Designing a minibinder for a Bacteroidales phage ABA sandwich domain-containing protein

Our target is a phage ABA sandwich domain-containing protein from Bacteroidales, or possibly one domain of it.

Its sequence is: MKARVKATSEIGEVLCWADCSHEKISMYLENSVCDIPYSDIEVISIDNTTDWQQVRIQAAIAAMQGILSDEEEVGYACSEATYKENEKHTIPVAVARFAAACADALVEELKQ

The minibinder starts as: GSKSLSLMKKIMNGLRALKMMGNMPEEMERDFEELERMSEEERRKKLKEMHEKWKDKMPRFIRRMMEEYN

In silico complex, binder last:
């Protein structure tokens, strides 16, 4: 989120509330963090950049829930899992790896 | 060939998963344990026998791999 300081027209990145009172915000201005009263700023853009790491995490969690609800999918994940030499084979690891692969594939498709 | 060996490994992993989930009859577990001790050369014949013997106990994902393998 970017905002303009009304008095100076200086533009900076809004970081967070300065404290729990929510009267001031912390802004990154000219390589320093400044606490500015909220009334003294004008929001000029809301950051709409997709956080692909967060999308991946949510997709992996959802995939894992789906896989764990169906014994056939759990078994399939175990059959497809790849392990390092001498690594112990466990159901949780296989399911987690399958879910992560699903999430990676989804993120890749959404970025096209 | 190498596709056949890869599919054999997937089948073995699937059977191992079925055992870990507790979905194998005791006799089927004994057949699988014997299979695990066999060489890769011996496993092909044993797997074919197990596929026929345990057809009604094989989940869909294993049956599909076995049909492709044979």
């Amino acid at each position: 989120m970017k905002a303009r300081v009304k008095a100076t027209s200086e533009i900076g990145e809004v970081l967070c509330w300065a404290d729990c009172s929510h009267e001031k915000i912390s802004m990154y201005l000219e390589n320093s963090v400044c606490d500015i009263p909220y009334s003294d700023i004008e929001v000029i853009s809301i950051d709409n950049t997709t956080d692909w790491q967060q999308v991946r995490i949510q997709a992996a969690i959802a995939a894992m829930q789906g896989i764990l609800s169906d014994e056939e999918e759990v078994g399939y994940a175990c059959s497809e899992a790849t392990y390092k030499e001498n690594e112990k084979h466990t159901i949780p690891v296989a399911v987690a790896r399958f879910a992560a692969a699903c999430a990676d594939a989804l993120v890749e498709e959404l970025k096209q | 060939g190498s596709k056949s060996l890869s599919l054999m490994k997937k089948i073995m992993n699937g059977l191992r998963a079925l055992k870990m989930m507790g979905n194998m009859p005791e006799e089927m577990e004994r057949d699988f344990e014997e299979l695990e001790r066999m060489s890769e050369e011996e496993r092909r014949k044993k797997l074919k026998e197990m596929h026929e013997k345990w057809k009604d106990k094989m989940p869909r994902f294993i049956r599909r791999m076995m049909e492709e393998y044979n």

Nobody has measured binding here; every structure and effect we discuss is a computer prediction.

1. We begin by swapping the binder's Asn23 to Lys. This loop residue makes a hydrogen bond to the target's Glu71. It seems from the prediction that the mutant binds more strongly than the starting design. Lys23 now forms a salt bridge with Glu71, and a positive charge probably suits that carboxylate better than a neutral amide does. We keep the swap.

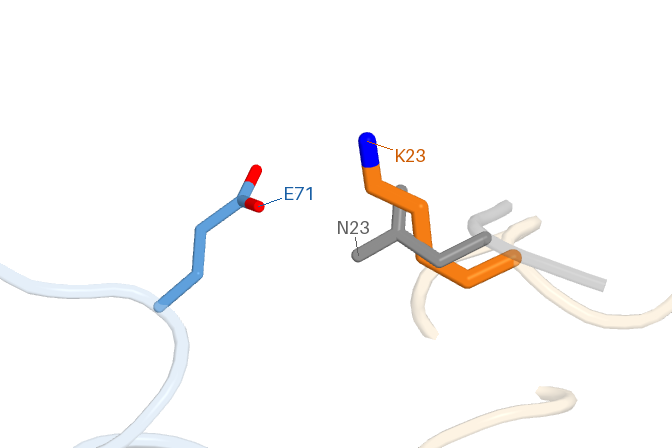
Asn23 to Lys beside the target's Glu71, with the old side chain gray, the new one orange and target residues blue. Dashes in these pictures mark polar contacts in a single prediction; the discussion ignores those that don't recur across predictions.

2. Next comes Met65 to Lys, in the binder's fourth helix, where the methionine rests against the target's Ser79. The model suggests that this leaves affinity much higher than before. Lys65 hydrogen-bonds to Ser79 and forms a salt bridge with neighboring Glu80, so a charged tip appears to make better use of this polar spot. Elsewhere, the binder's Met21 picks up a contact with Glu71, while its Phe61 loses one with Ser79. Lys65 stays.

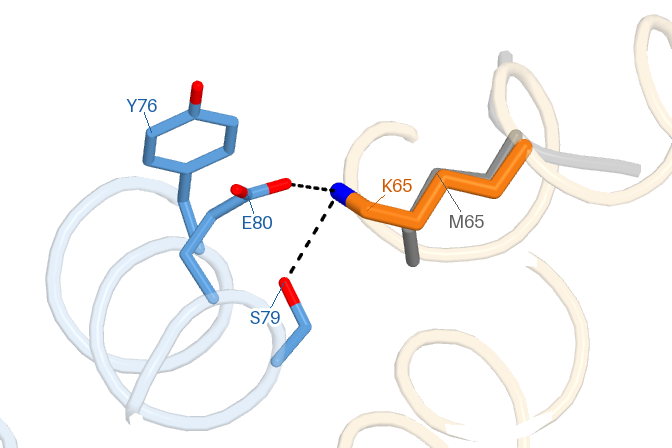
Met65 to Lys, with the target's Tyr76, Ser79 and Glu80.

3. Back in the binder's loop, we swap Lys23 to Pro, replacing the residue that pairs with the target's Glu71. Per the model, binding moves sharply downward relative to the best design so far. There is no reliable pose to inspect. Proline cannot make the salt bridge, and its ring may also force the loop into an unsuitable shape. We hold on to lysine.

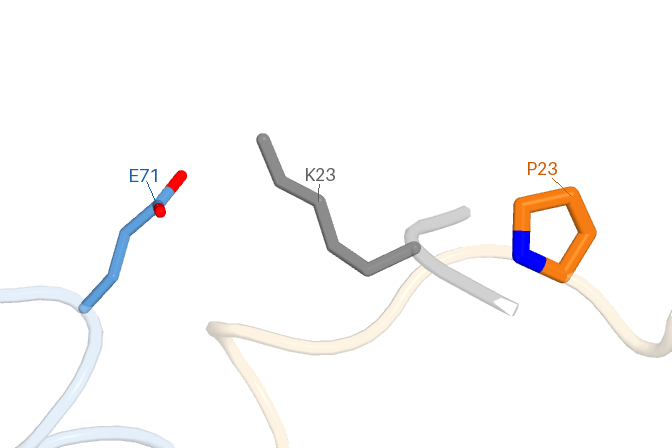
Lys23 to Pro, laid onto the earlier design's pose, near the target's Glu71.

4. Now take Met20 to Gln, in the binder's first helix, where the methionine lies against the target's Ile91. This mutant is predicted to bind about as strongly as the best design so far. Gln20 still touches Ile91 and adds a hydrogen bond to the backbone of the target's His89. That bond may only just repay the cost of taking an amide out of water. Met20 remains for now.

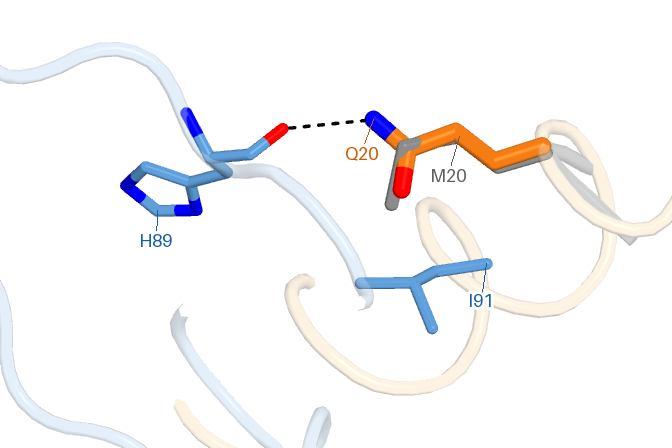
Met20 to Gln, with the target's His89 and Ile91.

5. Here we swap the binder's Lys65 to Gln. The lysine engages both Ser79 and Glu80 on the target. The model suggests that affinity ends up far lower than before. Gln65 retains the hydrogen bond to Ser79, but the salt bridge is gone. Since neither methionine nor glutamine matches lysine, we can infer that the positive charge is what counts. Lys65 is retained.

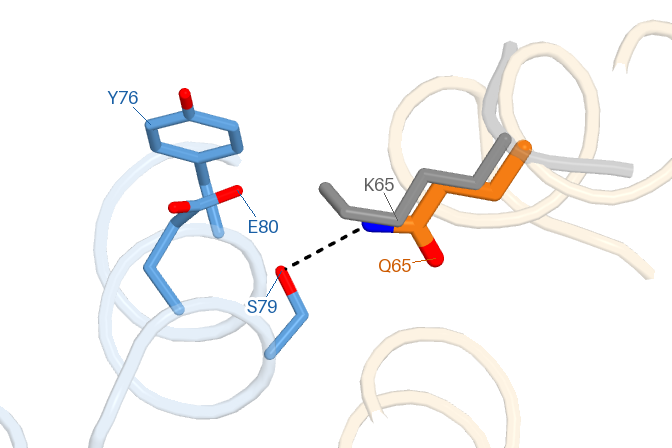
Lys65 to Gln, with the target's Tyr76, Ser79 and Glu80.

6. This mutant has two swaps in the binder's first helix, Lys10 to Gln and Asn13 to Phe. Lys10 lies against the target's Glu80 and forms a salt bridge with it; Asn13 touches Ser79 and hydrogen-bonds to the backbone of Ala81. Per the model, binding falls steeply, and the binder cannot be placed with confidence. Glutamine removes a charge, and phenylalanine puts a bulky ring where a hydrogen bond was. Either could be responsible, and we keep neither.

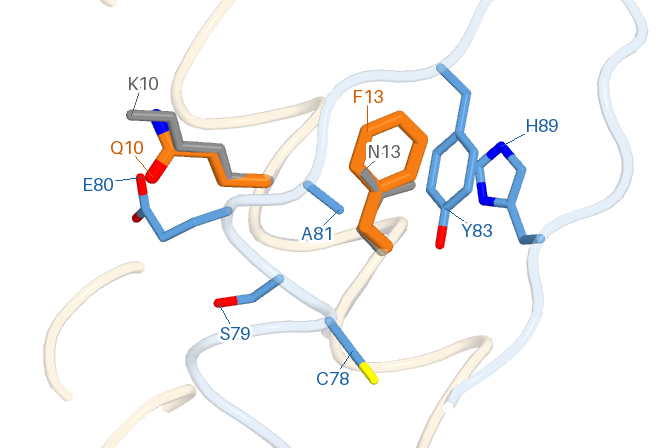
Asn13 to Phe and Lys10 to Gln, laid onto the earlier design's pose, with the target's Ser79, Glu80 and Ala81.

7. We now combine Asn13 to Gln with Met20 to Gln. The binder's Asn13 contacts the target's Ser79 and Ala81, and Met20 leans on Ile91. In the prediction, this mutant seems to bind more strongly than the best design so far. Gln13 hydrogen-bonds to the backbone of Cys78, Ser79 and Ala81, and nestles against Ser79, Tyr83 and His89. Gln20 again bonds to the His89 backbone and touches Ile91.  Because Gln20 alone made little difference, the gain probably comes from Gln13, whose extra methylene lets its amide reach further along the backbone where the target's helix gives way to a loop. Both swaps carry forward.

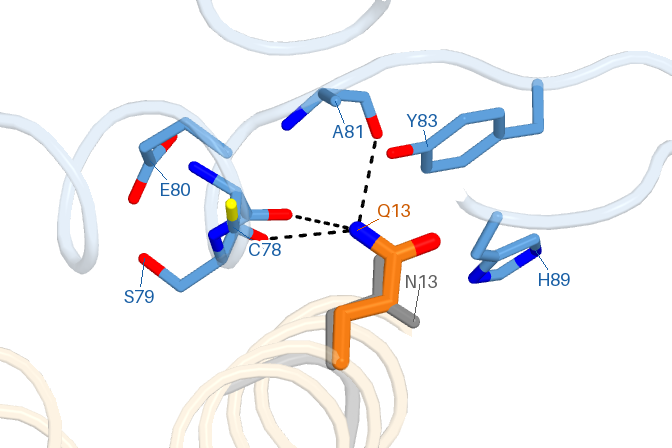
Asn13 to Gln, with the target's Cys78, Ser79, Ala81, Tyr83 and His89.

8. The next pair is Gln13 to Ile and Pro59 to Ala. The binder's Gln13 holds those bonds to the target's backbone, while Pro59, in a loop, only grazes the target's Glu72. The model suggests that affinity is left much lower, and it offers no dependable pose. Isoleucine's side chain cannot hydrogen-bond, which is a plausible cause, though losing the proline could also loosen the loop. We discard both.

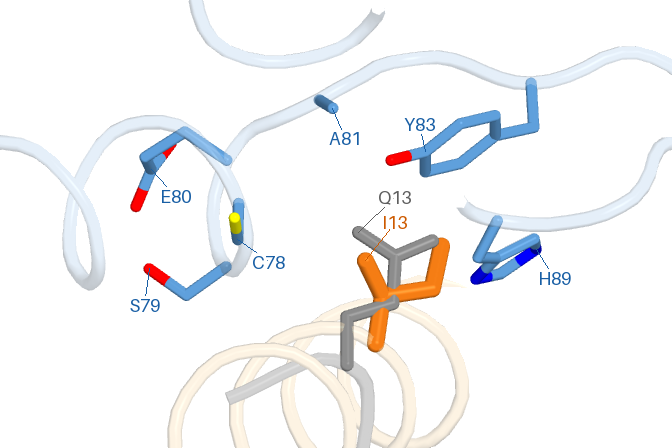
Gln13 to Ile, laid onto the earlier design's pose, with the target's Cys78, Ser79, Ala81, Tyr83 and His89.

9. Consider the binder's Lys10 to Arg. At this stage the lysine touches the target's Ser79 and Glu80, with a salt bridge to the latter. Per the model, binding moves neither up nor down to any clear degree. Arg10 preserves the packing and salt bridge with Glu80, though it no longer touches Ser79. Apparently either positive side chain will serve, and we stay with lysine.

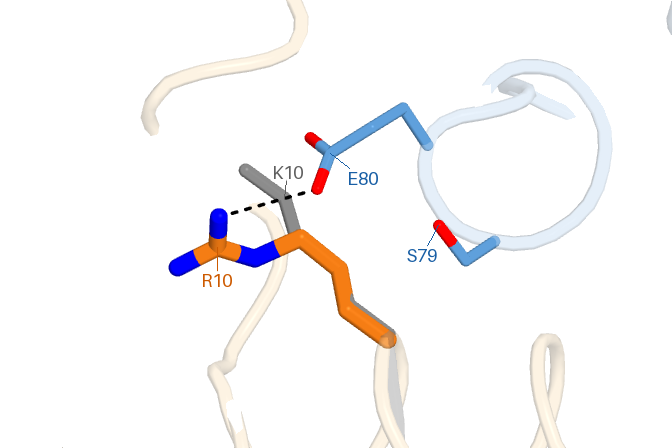
Lys10 to Arg, with the target's Ser79 and Glu80.

10. We turn to Phe61 to Trp, in the binder's fourth helix. Phe61 lies across Glu72, Gly75 and Tyr76 on a target helix, and its own backbone hydrogen-bonds to Glu72. The mutant is predicted to bind less strongly than the best design so far. Trp61 covers the same residues, but both it and the binder's Arg60 lose their backbone bonds to Glu72. Further off, the binder's Met21 trades Glu71 for Val74 and Ile91, and its Lys23 packs against Glu71. The larger ring may be nudging the binder out of position, so Phe61 stays.

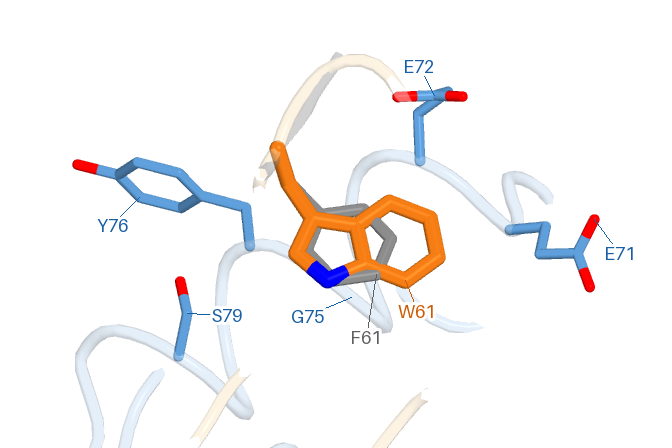
Phe61 to Trp, with the target's Glu72, Gly75 and Tyr76.

11. At the same binder position we try Phe61 to Tyr, adding a hydroxyl to the ring that covers the target's Gly75 and its neighbors. The model suggests that this leaves affinity about where it was. Tyr61 reproduces the packing and the backbone bond to Glu72, although the binder's Met21 slips off Glu71. The shared six-membered ring seems to do the work, with the hydroxyl finding no partner on the target. We continue with phenylalanine.

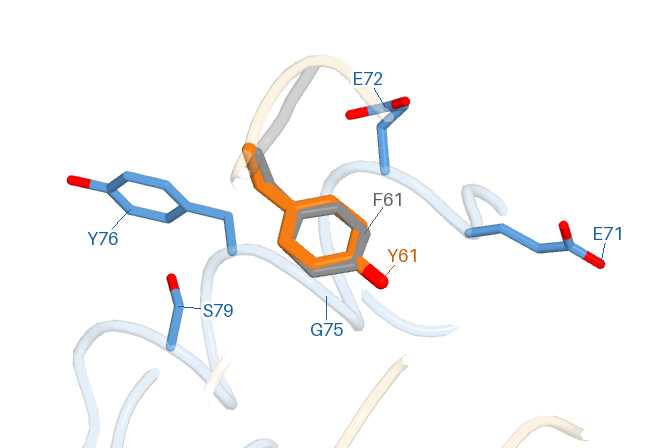
Phe61 to Tyr, with the target's Glu72, Gly75 and Tyr76.

12. This mutant pairs Lys3 to Gly with Gln13 to Asn, both in the binder's first helix. Lys3 has no lasting contact with the target, whereas Gln13 bonds to the backbone of Cys78, Ser79 and Ala81. Per the model, binding moves downward. Gly3 likewise stays clear of the target, and Asn13 retains only the Ser79 packing and the Ala81 bond. Its shorter reach is the likely explanation, in line with mutant 7, but glycine might also weaken the helix. Neither swap is kept.

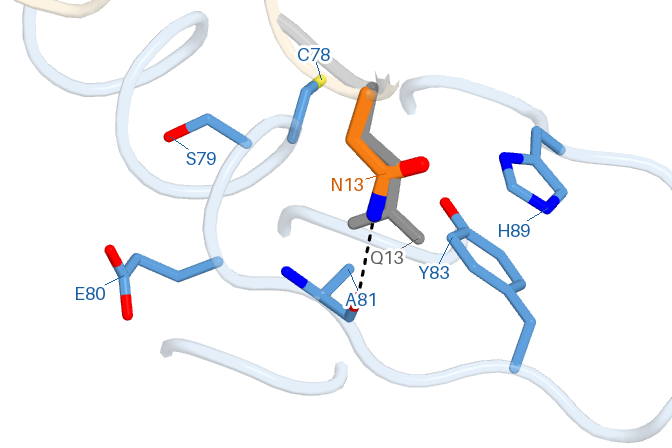
Gln13 to Asn, with the target's Cys78, Ser79, Ala81, Tyr83 and His89.

13. Now we swap the binder's Phe61 to Met, putting a flexible chain in place of the ring on the target's Glu72, Gly75 and Tyr76. It seems from the prediction that this mutant binds far less strongly than the best design so far. No trustworthy pose emerges. Glycine has no side chain, so Gly75 leaves a shallow patch that a flat ring can cover, and being hydrophobic may not be enough there. Phe61 remains.

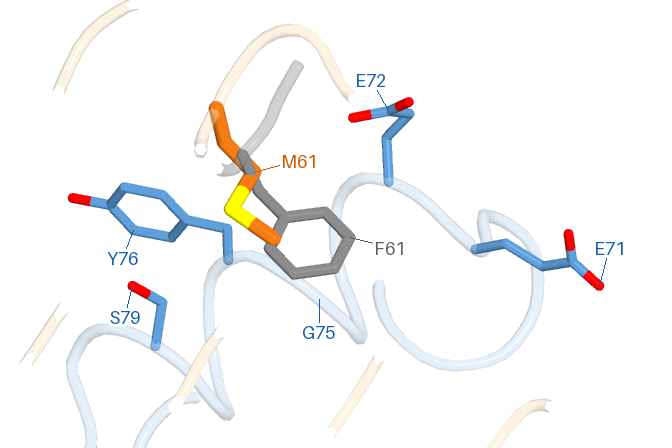
Phe61 to Met, with the target's Glu72, Gly75 and Tyr76.

14. Next is Met21 to Pro, late in the binder's first helix, where the methionine rests on the target's Glu71. The model suggests that affinity drops a long way, and it cannot settle on a pose. Proline lacks the backbone hydrogen that a helix needs, so it may distort this helix and the loop carrying Lys23. We leave Met21 in place.

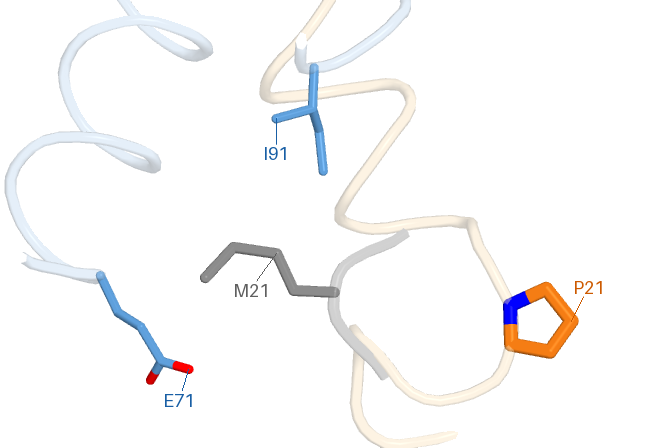
Met21 to Pro, laid onto the earlier design's pose, with the target's Glu71 and Ile91.

15. Here the swap is Phe61 to His, a smaller, more polar ring for the binder residue that spans the target's Glu72, Gly75 and Tyr76. Per the model, binding goes down relative to the best design so far. His61 keeps those contacts and even adds a hydrogen bond to the Tyr76 backbone, while the binder's Met21 loses touch with Glu71. The contacts alone don't explain the decline; perhaps histidine buries less nonpolar surface and is harder to pull from water. We keep phenylalanine.

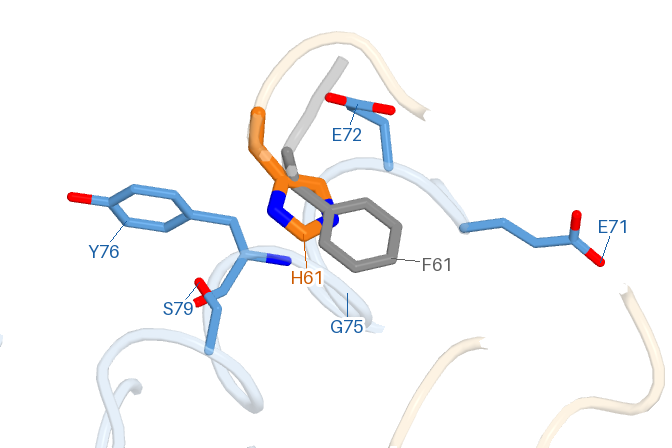
Phe61 to His, with the target's Glu72, Gly75 and Tyr76.

16. We swap the binder's Gln13 to Glu and Gln20 to Glu together. Gln13 bonds to the target's backbone at Cys78, Ser79 and Ala81; Gln20 does so at His89 and touches Ile91. This mutant is predicted to bind much less strongly than the best design so far. Glu13 touches Ser79 and hydrogen-bonds to His89, Glu20 hardly reaches His89 or Ile91, and the binder's Met21 gains a contact with Val74. The glutamines' backbone bonds all vanish, probably because a carboxylate cannot donate to a carbonyl, and the nearby target glutamates may repel the added charge. We can't divide the loss between the swaps, and both are dropped.

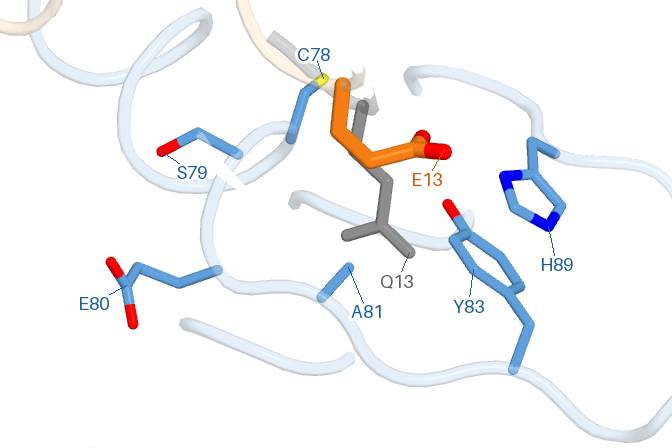
Gln13 to Glu, with the target's Cys78, Ser79, Ala81 and His89.

17. Now comes Arg60 to Phe, in the binder's fourth helix. Arg60 lies against the target's Glu72 and hydrogen-bonds to it through its own backbone. The model suggests that this leaves affinity far lower. Phe60 only brushes Glu72, the backbone bond disappears, and the binder's Met21 comes away from Glu71. Arginine has no salt bridge here, but its charge and flexibility may still suit this acidic surface better than a rigid nonpolar ring. Arg60 stays.

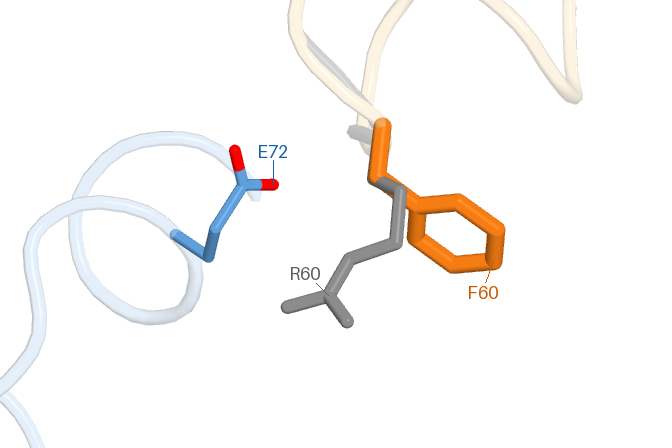
Arg60 to Phe, beside the target's Glu72.

The best design overall is mutant 7, which carries Asn13 to Gln, Met20 to Gln, Asn23 to Lys and Met65 to Lys. It has a confidently modelled interface and is predicted to bind far more strongly than the starting design.

Its sequence is: GSKSLSLMKKIMQGLRALKQMGKMPEEMERDFEELERMSEEERRKKLKEMHEKWKDKMPRFIRRKMEEYN

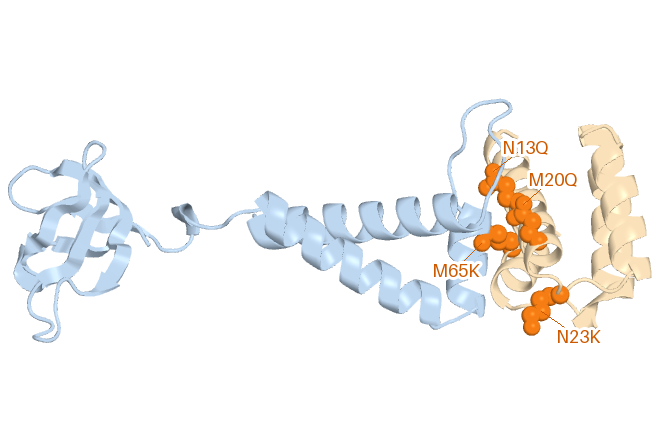
The final complex, with the target pale blue, the binder pale orange and the side chains that differ from the start as orange spheres.

So what does this target want? The predictions favor positive charge facing its glutamates: lysine at binder position 65 and lysine or arginine at 10 for Glu80, and lysine at 23 for Glu71. They favor phenylalanine or tyrosine at 61 over the target's Gly75, with Arg60 beside it and both backbones bonded to Glu72. At 13 they favor glutamine, which can reach the target's backbone at Cys78, Ser79 and Ala81. Position 20 accepts methionine or glutamine against Ile91. The binder's Arg16 and Ala17 also touch the target, at His89 and Cys78, but remain untested.

The predictions argue against a neutral residue at 65, phenylalanine at 60, tryptophan, histidine or methionine at 61, and proline at 21 or 23. They also discourage hydrophobic or shorter side chains at 13 and glutamates at 13 and 20, though that evidence comes from paired swaps.